# Fitting a helical minibinder to a HupF/HypC protein

How does a small helical protein cover hydrophobic side chains while also satisfying the backbone groups and charges between them? That is the problem posed by this site on the hydrogenase expression/formation protein HupF/HypC from Synergistales, which spans the N-terminus, several strands and loops, and a helix mixing acidic and nonpolar residues.

Target sequence: MCLAVPHELTELLPDHRARATAGTAQVTIRTDLLSEPRVGDVVLVHGGFAIERVHQEDQEELASLWEEVHRLAGR

Starting minibinder, 86 residues: QSLRDIAREAAREQRRFADGAGFRDESDIVRELARFIRRHLDELDDFLDDILRANPDASARERRRLRRFGRRQRDAIERTLRRLRQ

In silico complex, binder last:
């Protein structure tokens, strides 16, 4: 199953990688498909790869929807 | 088997894919990621149906938001696949 989940980049790493957060989770993701990744970028992630940047106006809604799905999935 | 376990296994599968062998260049990444995404697209619908089945008392608002989540996911996947085809 592949979900496009918004993540915020918190640290750039060598070899086209970055640390990112989604809620309380911290993960390492691949940034090979982003041009000029920067700390603070909010991106959608598929298959462990950052795909595209999320516009600021969409970030709150996507995070809210994802949090709701995560809550319902954990019951 | 809890829905949390299913989500956790899905996250591990995505990490294994990203850590997988042999991406020589961006073209390899694009091709394999597109294949990975297409293979798992139907699993999104099954996952959402499982959530609804596990939550029979979900409010009308909760059900609407889950369906909106699914639409946003499918739209993002479709955009990603179009981008990967360029």
């Amino acid at each position: 199953m592949c979900l496009a989940v918004p993540h915020e980049l918190t640290e750039l790493l060598p070899d086209h990688r970055a640390r990112a957060t989604a809620g309380t989770a911290q993960v390492t993701i691949r940034t090979d498909l982003l041009s000029e990744p920067r700390v603070g970028d909010v991106v959608l992630v598929h298959g462990g790869f950052a795909i595209e940047r999320v516009h600021q106006e969409d970030q709150e809604e996507l995070a809210s929807l994802w949090e709701e799905v995560h809550r319902l999935a954990g019951r | 088997q809890s829905l949390r376990d299913i989500a956790r296994e899905a996250a591990r599968e995505q990490r294994r894919f990203a850590d997988g062998a042999g991406f020589r260049d961006e073209s390899d990444i694009v091709r394999e990621l597109a294949r990975f995404i297409r293979r798992h697209l139907d699993e999104l619908d099954d996952f959402l149906d499982d959530i609804l089945r596990a939550n029979p008392d979900a409010s009308a608002r909760e059900r609407r938001r889950l369906r909106r989540f699914g639409r946003r996911q499918r739209d993002a996947i479709e955009r990603t696949l179009r981008r990967l085809r360029q």

However plausible they look, the structures and binding effects here are all computed predictions, not measurements. Each variant is compared with its parent, the best design up to that point. Substitutions are always in the binder, and target residues are identified as such.

## 1. Position 20

Changing Gly20 to Ala gives a variant that ranks lower. This loop glycine has no consistent target contact, yet the alanine version cannot be placed reliably. The loop may need a backbone conformation that favors glycine.

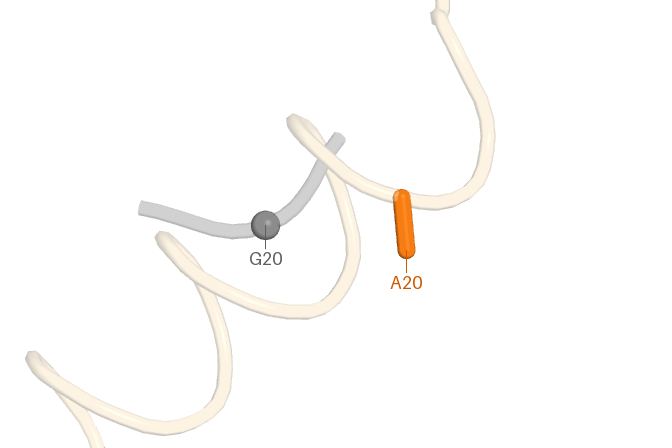
Gly20 to Ala overlaid on the parent's pose, with the old residue gray and the new orange; target residues, blue elsewhere, are too distant to appear. Throughout, dashed lines are the polar contacts of just the one model drawn; only those that persist from model to model count as bonds in the text.

## 2. Positions 43 and 68

Together, Glu43 to Phe and Arg68 to His underperform in silico. In the parent, Glu43 hydrogen-bonds to the backbone of target Met1, while Arg68 pairs with target Glu61 and rests against target Leu65. The variant has no dependable pose. Losing either polar interaction could be responsible.

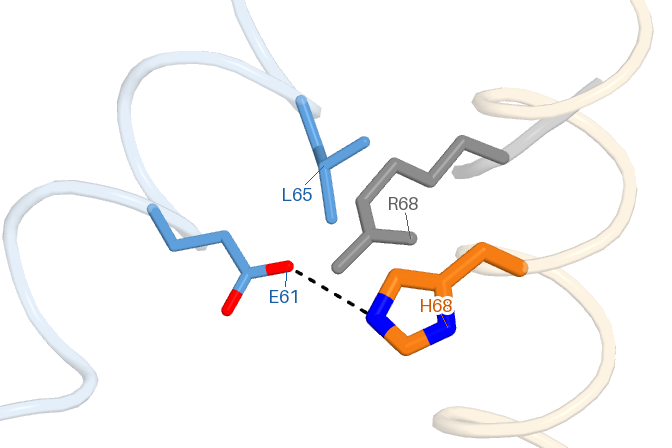
Arg68 to His, with target Glu61 and Leu65.

## 3. Positions 14 and 19

The variant with Gln14 to Phe and Asp19 to Trp is a poorer predicted binder. Both sit in helix 1, where Gln14 lies against target Gly47 and Asp19 has no regular partner. No convincing complex emerges. An aromatic ring might crowd the target's glycine loop, but the substitutions cannot be separated.

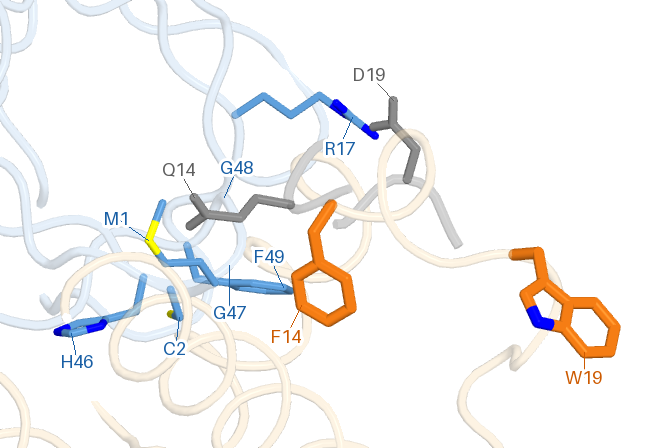
Gln14 to Phe and Asp19 to Trp overlaid on the parent's pose, with target residues including Arg17, Gly47 and Phe49.

## 4. Position 47

Phe47 to Ile ranks about level with the parent, which is kept. The helix 2 ring touches target Met1, Leu3 and Val69, and isoleucine maintains none of these contacts. Binder Leu66 now meets target Val69, perhaps compensating.

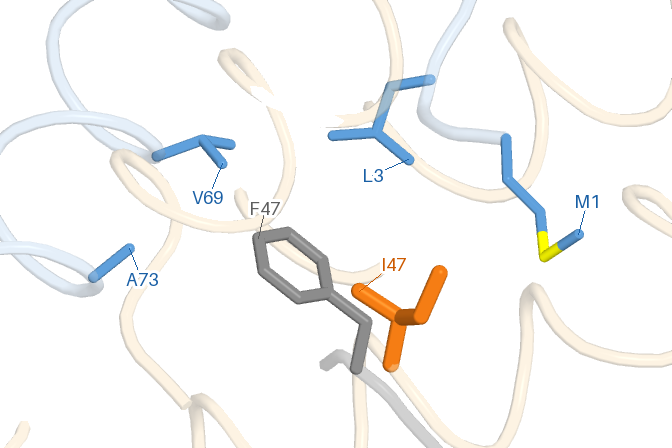
Phe47 to Ile, with target Met1, Leu3, Val69 and Ala73.

## 5. Position 73

Gln73 to Met leaves the ranking essentially unchanged and is not adopted. From helix 3, glutamine contacts target Leu3 and Ala4 and hydrogen-bonds to the latter's backbone. Methionine instead reaches target Leu44. The binder shifts, losing some packing at target Gly47 and Phe49 while gaining some at target His46 and Leu72, an apparently even trade.

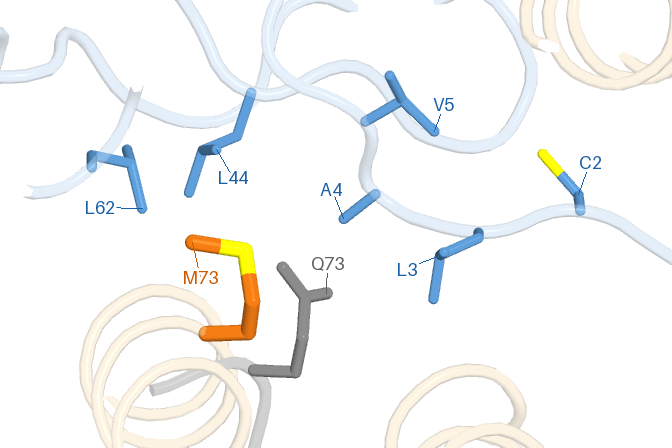
Gln73 to Met, with target residues including Leu3, Ala4 and Leu44.

## 6. Position 33

With Leu33 to Tyr, the design ranks far higher and becomes the parent. Leucine, in helix 2, contacts only target Phe49. Tyrosine spreads across target Leu33, His46, Phe49 and Ile51, and hydrogen-bonds to both the backbone and side chain of that histidine. A ring tipped with a hydroxyl probably suits this patch by covering nonpolar surface while satisfying the polar groups beside it.

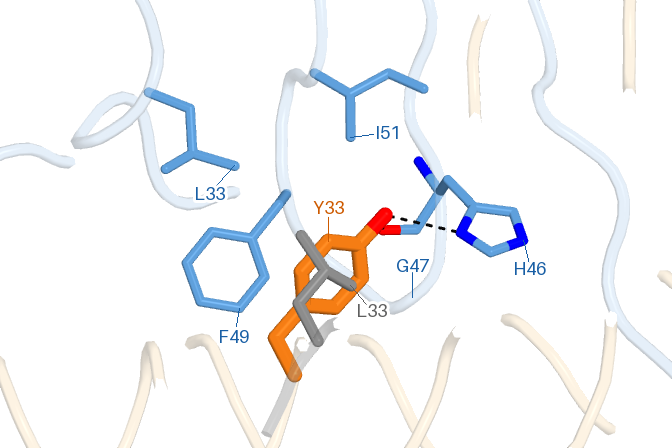
Binder Leu33 to Tyr, with target Leu33, His46, Phe49 and Ile51.

## 7. Positions 33 and 66

Tyr33 to Ser combined with Leu66 to Met ranks far worse, and the binding geometry becomes uncertain. Serine keeps a hydroxyl but lacks the ring and the reach that tyrosine uses at target His46. Since Leu66 only grazes target Val69, losing tyrosine is the likelier cause, though it is not isolated here.

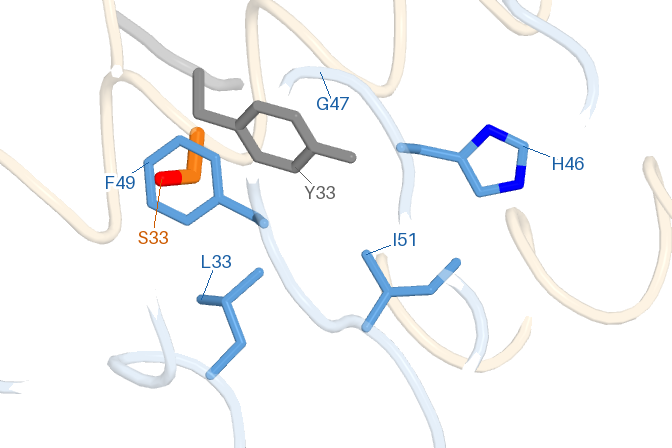
Tyr33 to Ser, with target Leu33, His46, Phe49 and Ile51.

## 8. Position 62

Glu62 to Ser roughly ties with the parent, which stays. Glutamate forms a salt bridge with target Arg71 and touches target Leu72, but sits near the like charge of target Glu68. Serine hydrogen-bonds to both charged residues, so lost attraction may be offset by relieved repulsion.

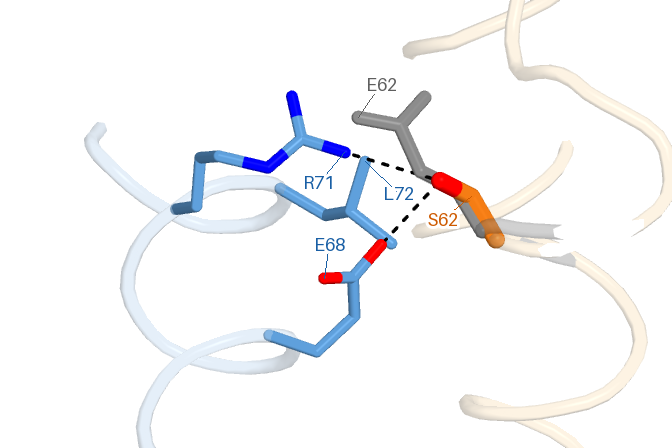
Glu62 to Ser, with target Glu68, Arg71 and Leu72.

## 9. Position 62

Glu62 to Asp is a comparable predicted binder and is not retained. The shorter acid preserves the bridge to target Arg71, the packing against target Leu72 and the proximity to target Glu68. Side-chain length seems to matter little here.

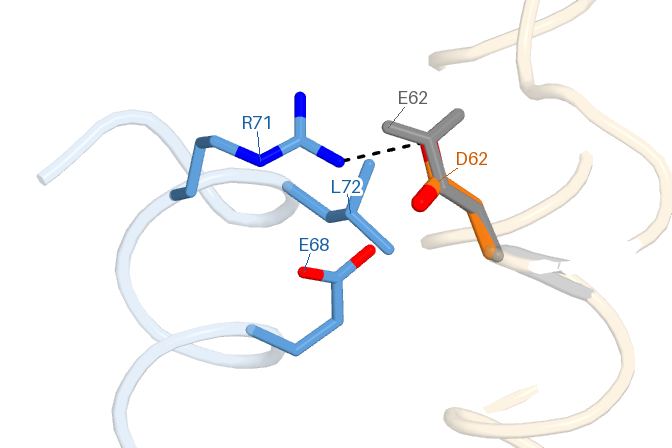
Glu62 to Asp, with target Glu68, Arg71 and Leu72.

## 10. Positions 40 and 72

Pairing His40 to Met with Arg72 to Phe is inferior by the score. Histidine only brushes target Met1, whereas methionine lies against target Met1, Cys2 and His46. Phenylalanine gives up arginine's salt bridge to target Glu61 and finds no lasting partner. Binder Glu9 also loses its hydrogen bond to the target Met1 backbone. Either substitution could carry the cost.

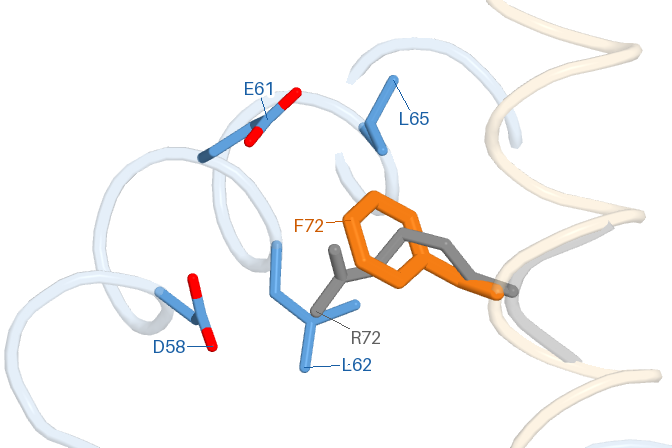
Arg72 to Phe, with target Asp58, Glu61, Leu62 and Leu65.

## 11. Position 77

Ile77 to Ser makes no real difference to the rank, so the parent stands. Isoleucine leans on target His46, which serine scarcely reaches. That contact may be dispensable, or offset by new ones such as binder Ala10 against target Cys2.

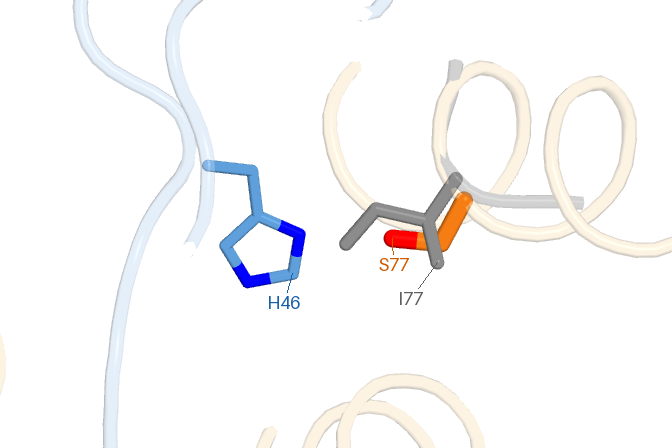
Ile77 to Ser, with target His46.

## 12. Position 55

Asn55 to Ile underperforms in silico. Both side chains touch target Leu72 from a binder loop, but only asparagine hydrogen-bonds to its backbone. Near the end of the target helix, that backbone probably benefits from a polar partner. Binder Glu43 also loses its bond to target Met1.

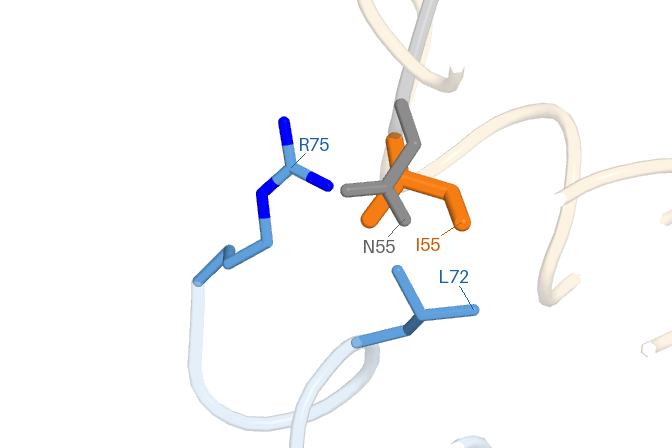
Asn55 to Ile, with target Leu72 and Arg75.

## 13. Position 72

After Arg72 to Ala, the design ranks much as before, and arginine is kept. The salt bridge to target Glu61 disappears without replacement. Losing that bridge alone is therefore unlikely to explain variant 10.

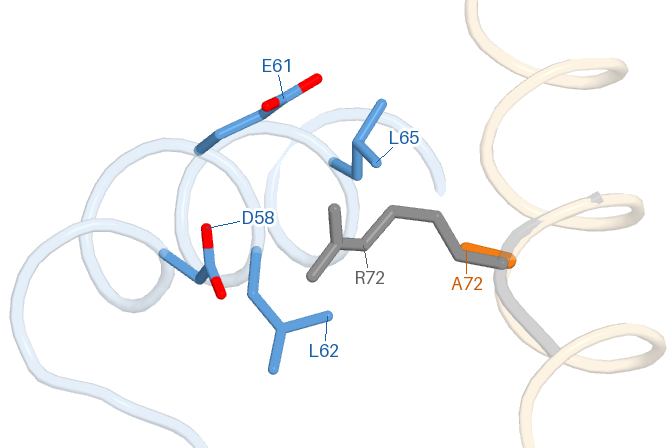
Arg72 to Ala, with target Asp58, Glu61, Leu62 and Leu65.

## 14. Positions 29 and 40

Ile29 to Leu with His40 to Asn outperforms the parent in silico, and both are carried forward. Leu29 keeps contact with target Phe49 but not target Arg30. Where histidine only skims target Met1, Asn40 settles against target Met1 and Cys2 and hydrogen-bonds to the cysteine backbone. That bond is an attractive explanation, although Leu29 may contribute.

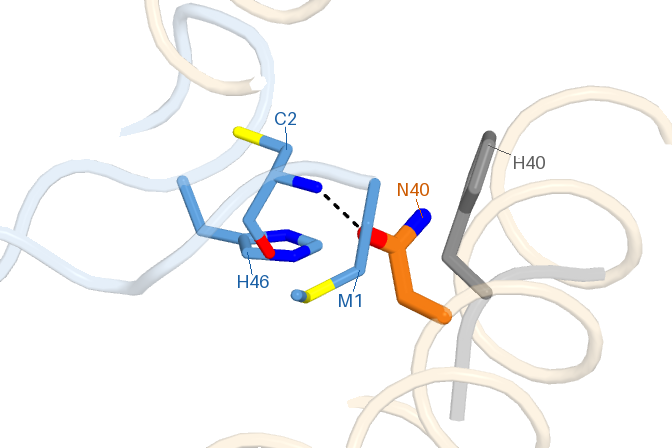
His40 to Asn, with target Met1, Cys2 and His46.

## 15. Position 40

Asn40 to Ile yields a far poorer predicted binder. Isoleucine still touches target Met1, but its side chain cannot hydrogen-bond to the target Cys2 backbone. Binder Tyr33 also loses its bond to the side chain of target His46, suggesting that the disturbance spreads along helix 2.

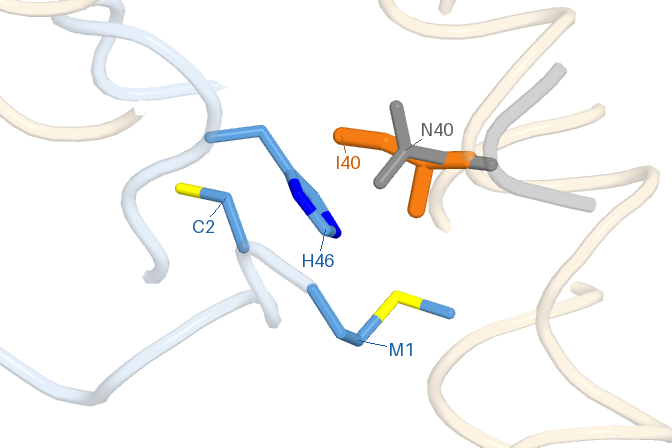
Asn40 to Ile, with target Met1, Cys2 and His46.

## 16. Position 40

Asn40 to Leu ranks far lower. Leucine loses the contacts with target Met1 and Cys2 and only just reaches target His46. Because leucine resembles asparagine in shape, the missing amide explains this result and the previous one better than isoleucine's branching does.

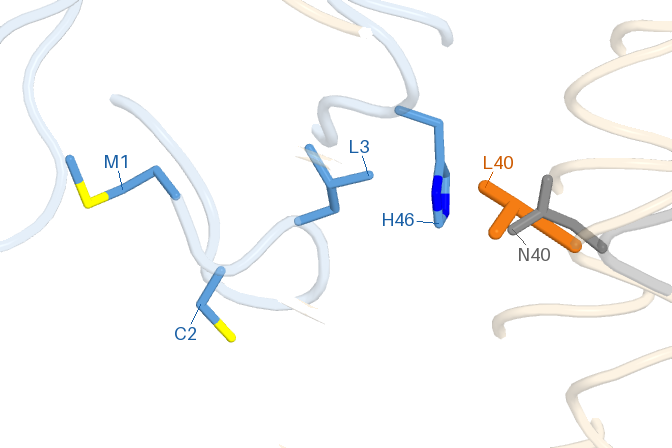
Asn40 to Leu, with target Met1, Cys2, Leu3 and His46.

## 17. Position 61

Arg61 to Asn is about equal by the score and is left behind. Arginine has only marginal contact with target Glu68, and asparagine has no persistent partner, so there seems little to lose.

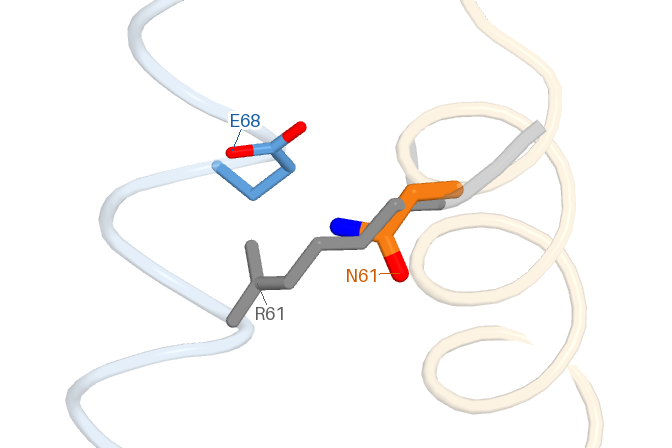
Arg61 to Asn, with target Glu68.

## 18. Position 73

Gln73 to Asn is superior by the score and joins the parent. The shorter amide keeps the packing against target Leu3 and Ala4 and the bond to the alanine backbone, so its own contacts do not explain the gain. Elsewhere, binder Leu44 meets target Met1 and binder Arg61 pairs with target Glu68, while some other contacts lapse. A subtle reseating may be responsible.

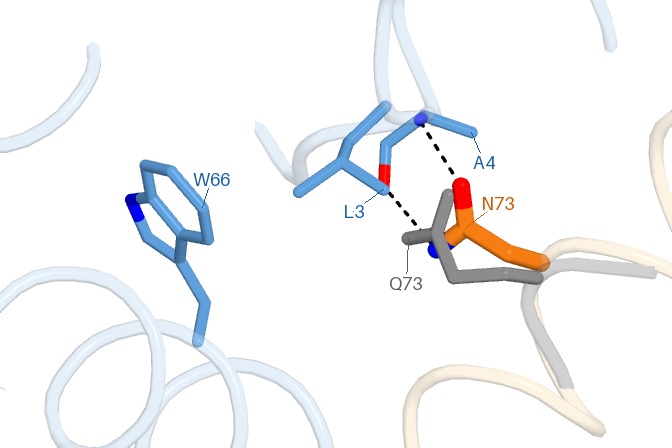
Gln73 to Asn, with target Leu3, Ala4 and Trp66.

## 19. Positions 19 and 33

The combination of Asp19 to Arg and Tyr33 to Leu ranks worse, leaving the parent in place. Position 19 loses only a glancing contact with target Arg17. Leucine retains target Phe49 but forfeits tyrosine's packing and hydrogen bonds at target His46. Given variant 6, that loss probably dominates.

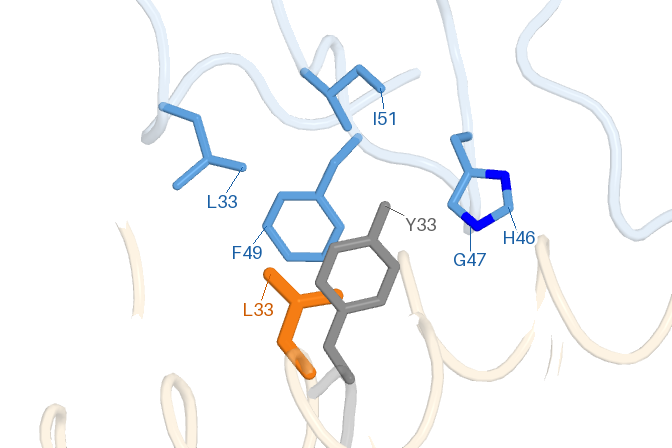
Tyr33 to Leu, with target His46, Gly47 and Phe49 among the residues shown.

## What this target wants from a binder

The best design is variant 18, which carries Ile29 to Leu, Leu33 to Tyr, His40 to Asn and Gln73 to Asn. It ranks far higher than the start and has a confidently predicted interface.

Its sequence: QSLRDIAREAAREQRRFADGAGFRDESDLVREYARFIRRNLDELDDFLDDILRANPDASARERRRLRRFGRRNRDAIERTLRRLRQ

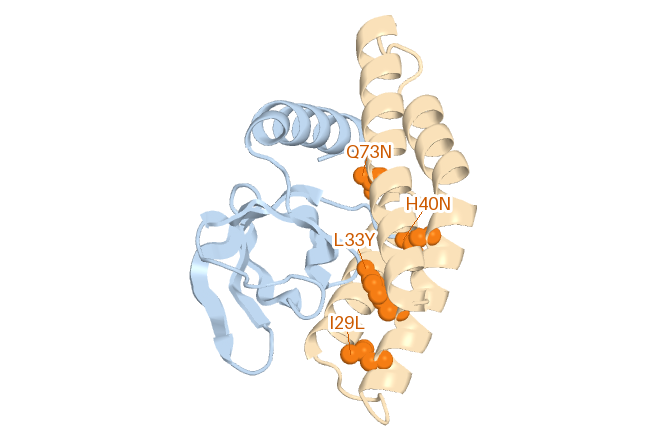
The whole final complex, with the target pale blue, the binder pale orange and side chains that differ from the start as orange spheres.

The predictions favor side chains that pack while hydrogen-bonding to the target's backbone. That means tyrosine at binder position 33 for target His46, and asparagine at 40, 55 and 73 for target Cys2, Leu72 and Ala4, respectively.

Around these, the model places binder Phe17 and Leu29 against target Phe49, and binder Phe69 across the nonpolar face of the target helix. Helix 3 arginines meet nearby target acids, although the charges at binder positions 61, 62 and 72 can each be removed with little predicted effect. Positions 47 and 77 also tolerate the smaller residues tried.

The rankings argue against leucine or isoleucine at 40, isoleucine at 55, giving up Tyr33, and alanine in place of Gly20. Where a binder side chain meets exposed target backbone, they generally favor a well-placed amide or hydroxyl over extra hydrophobicity.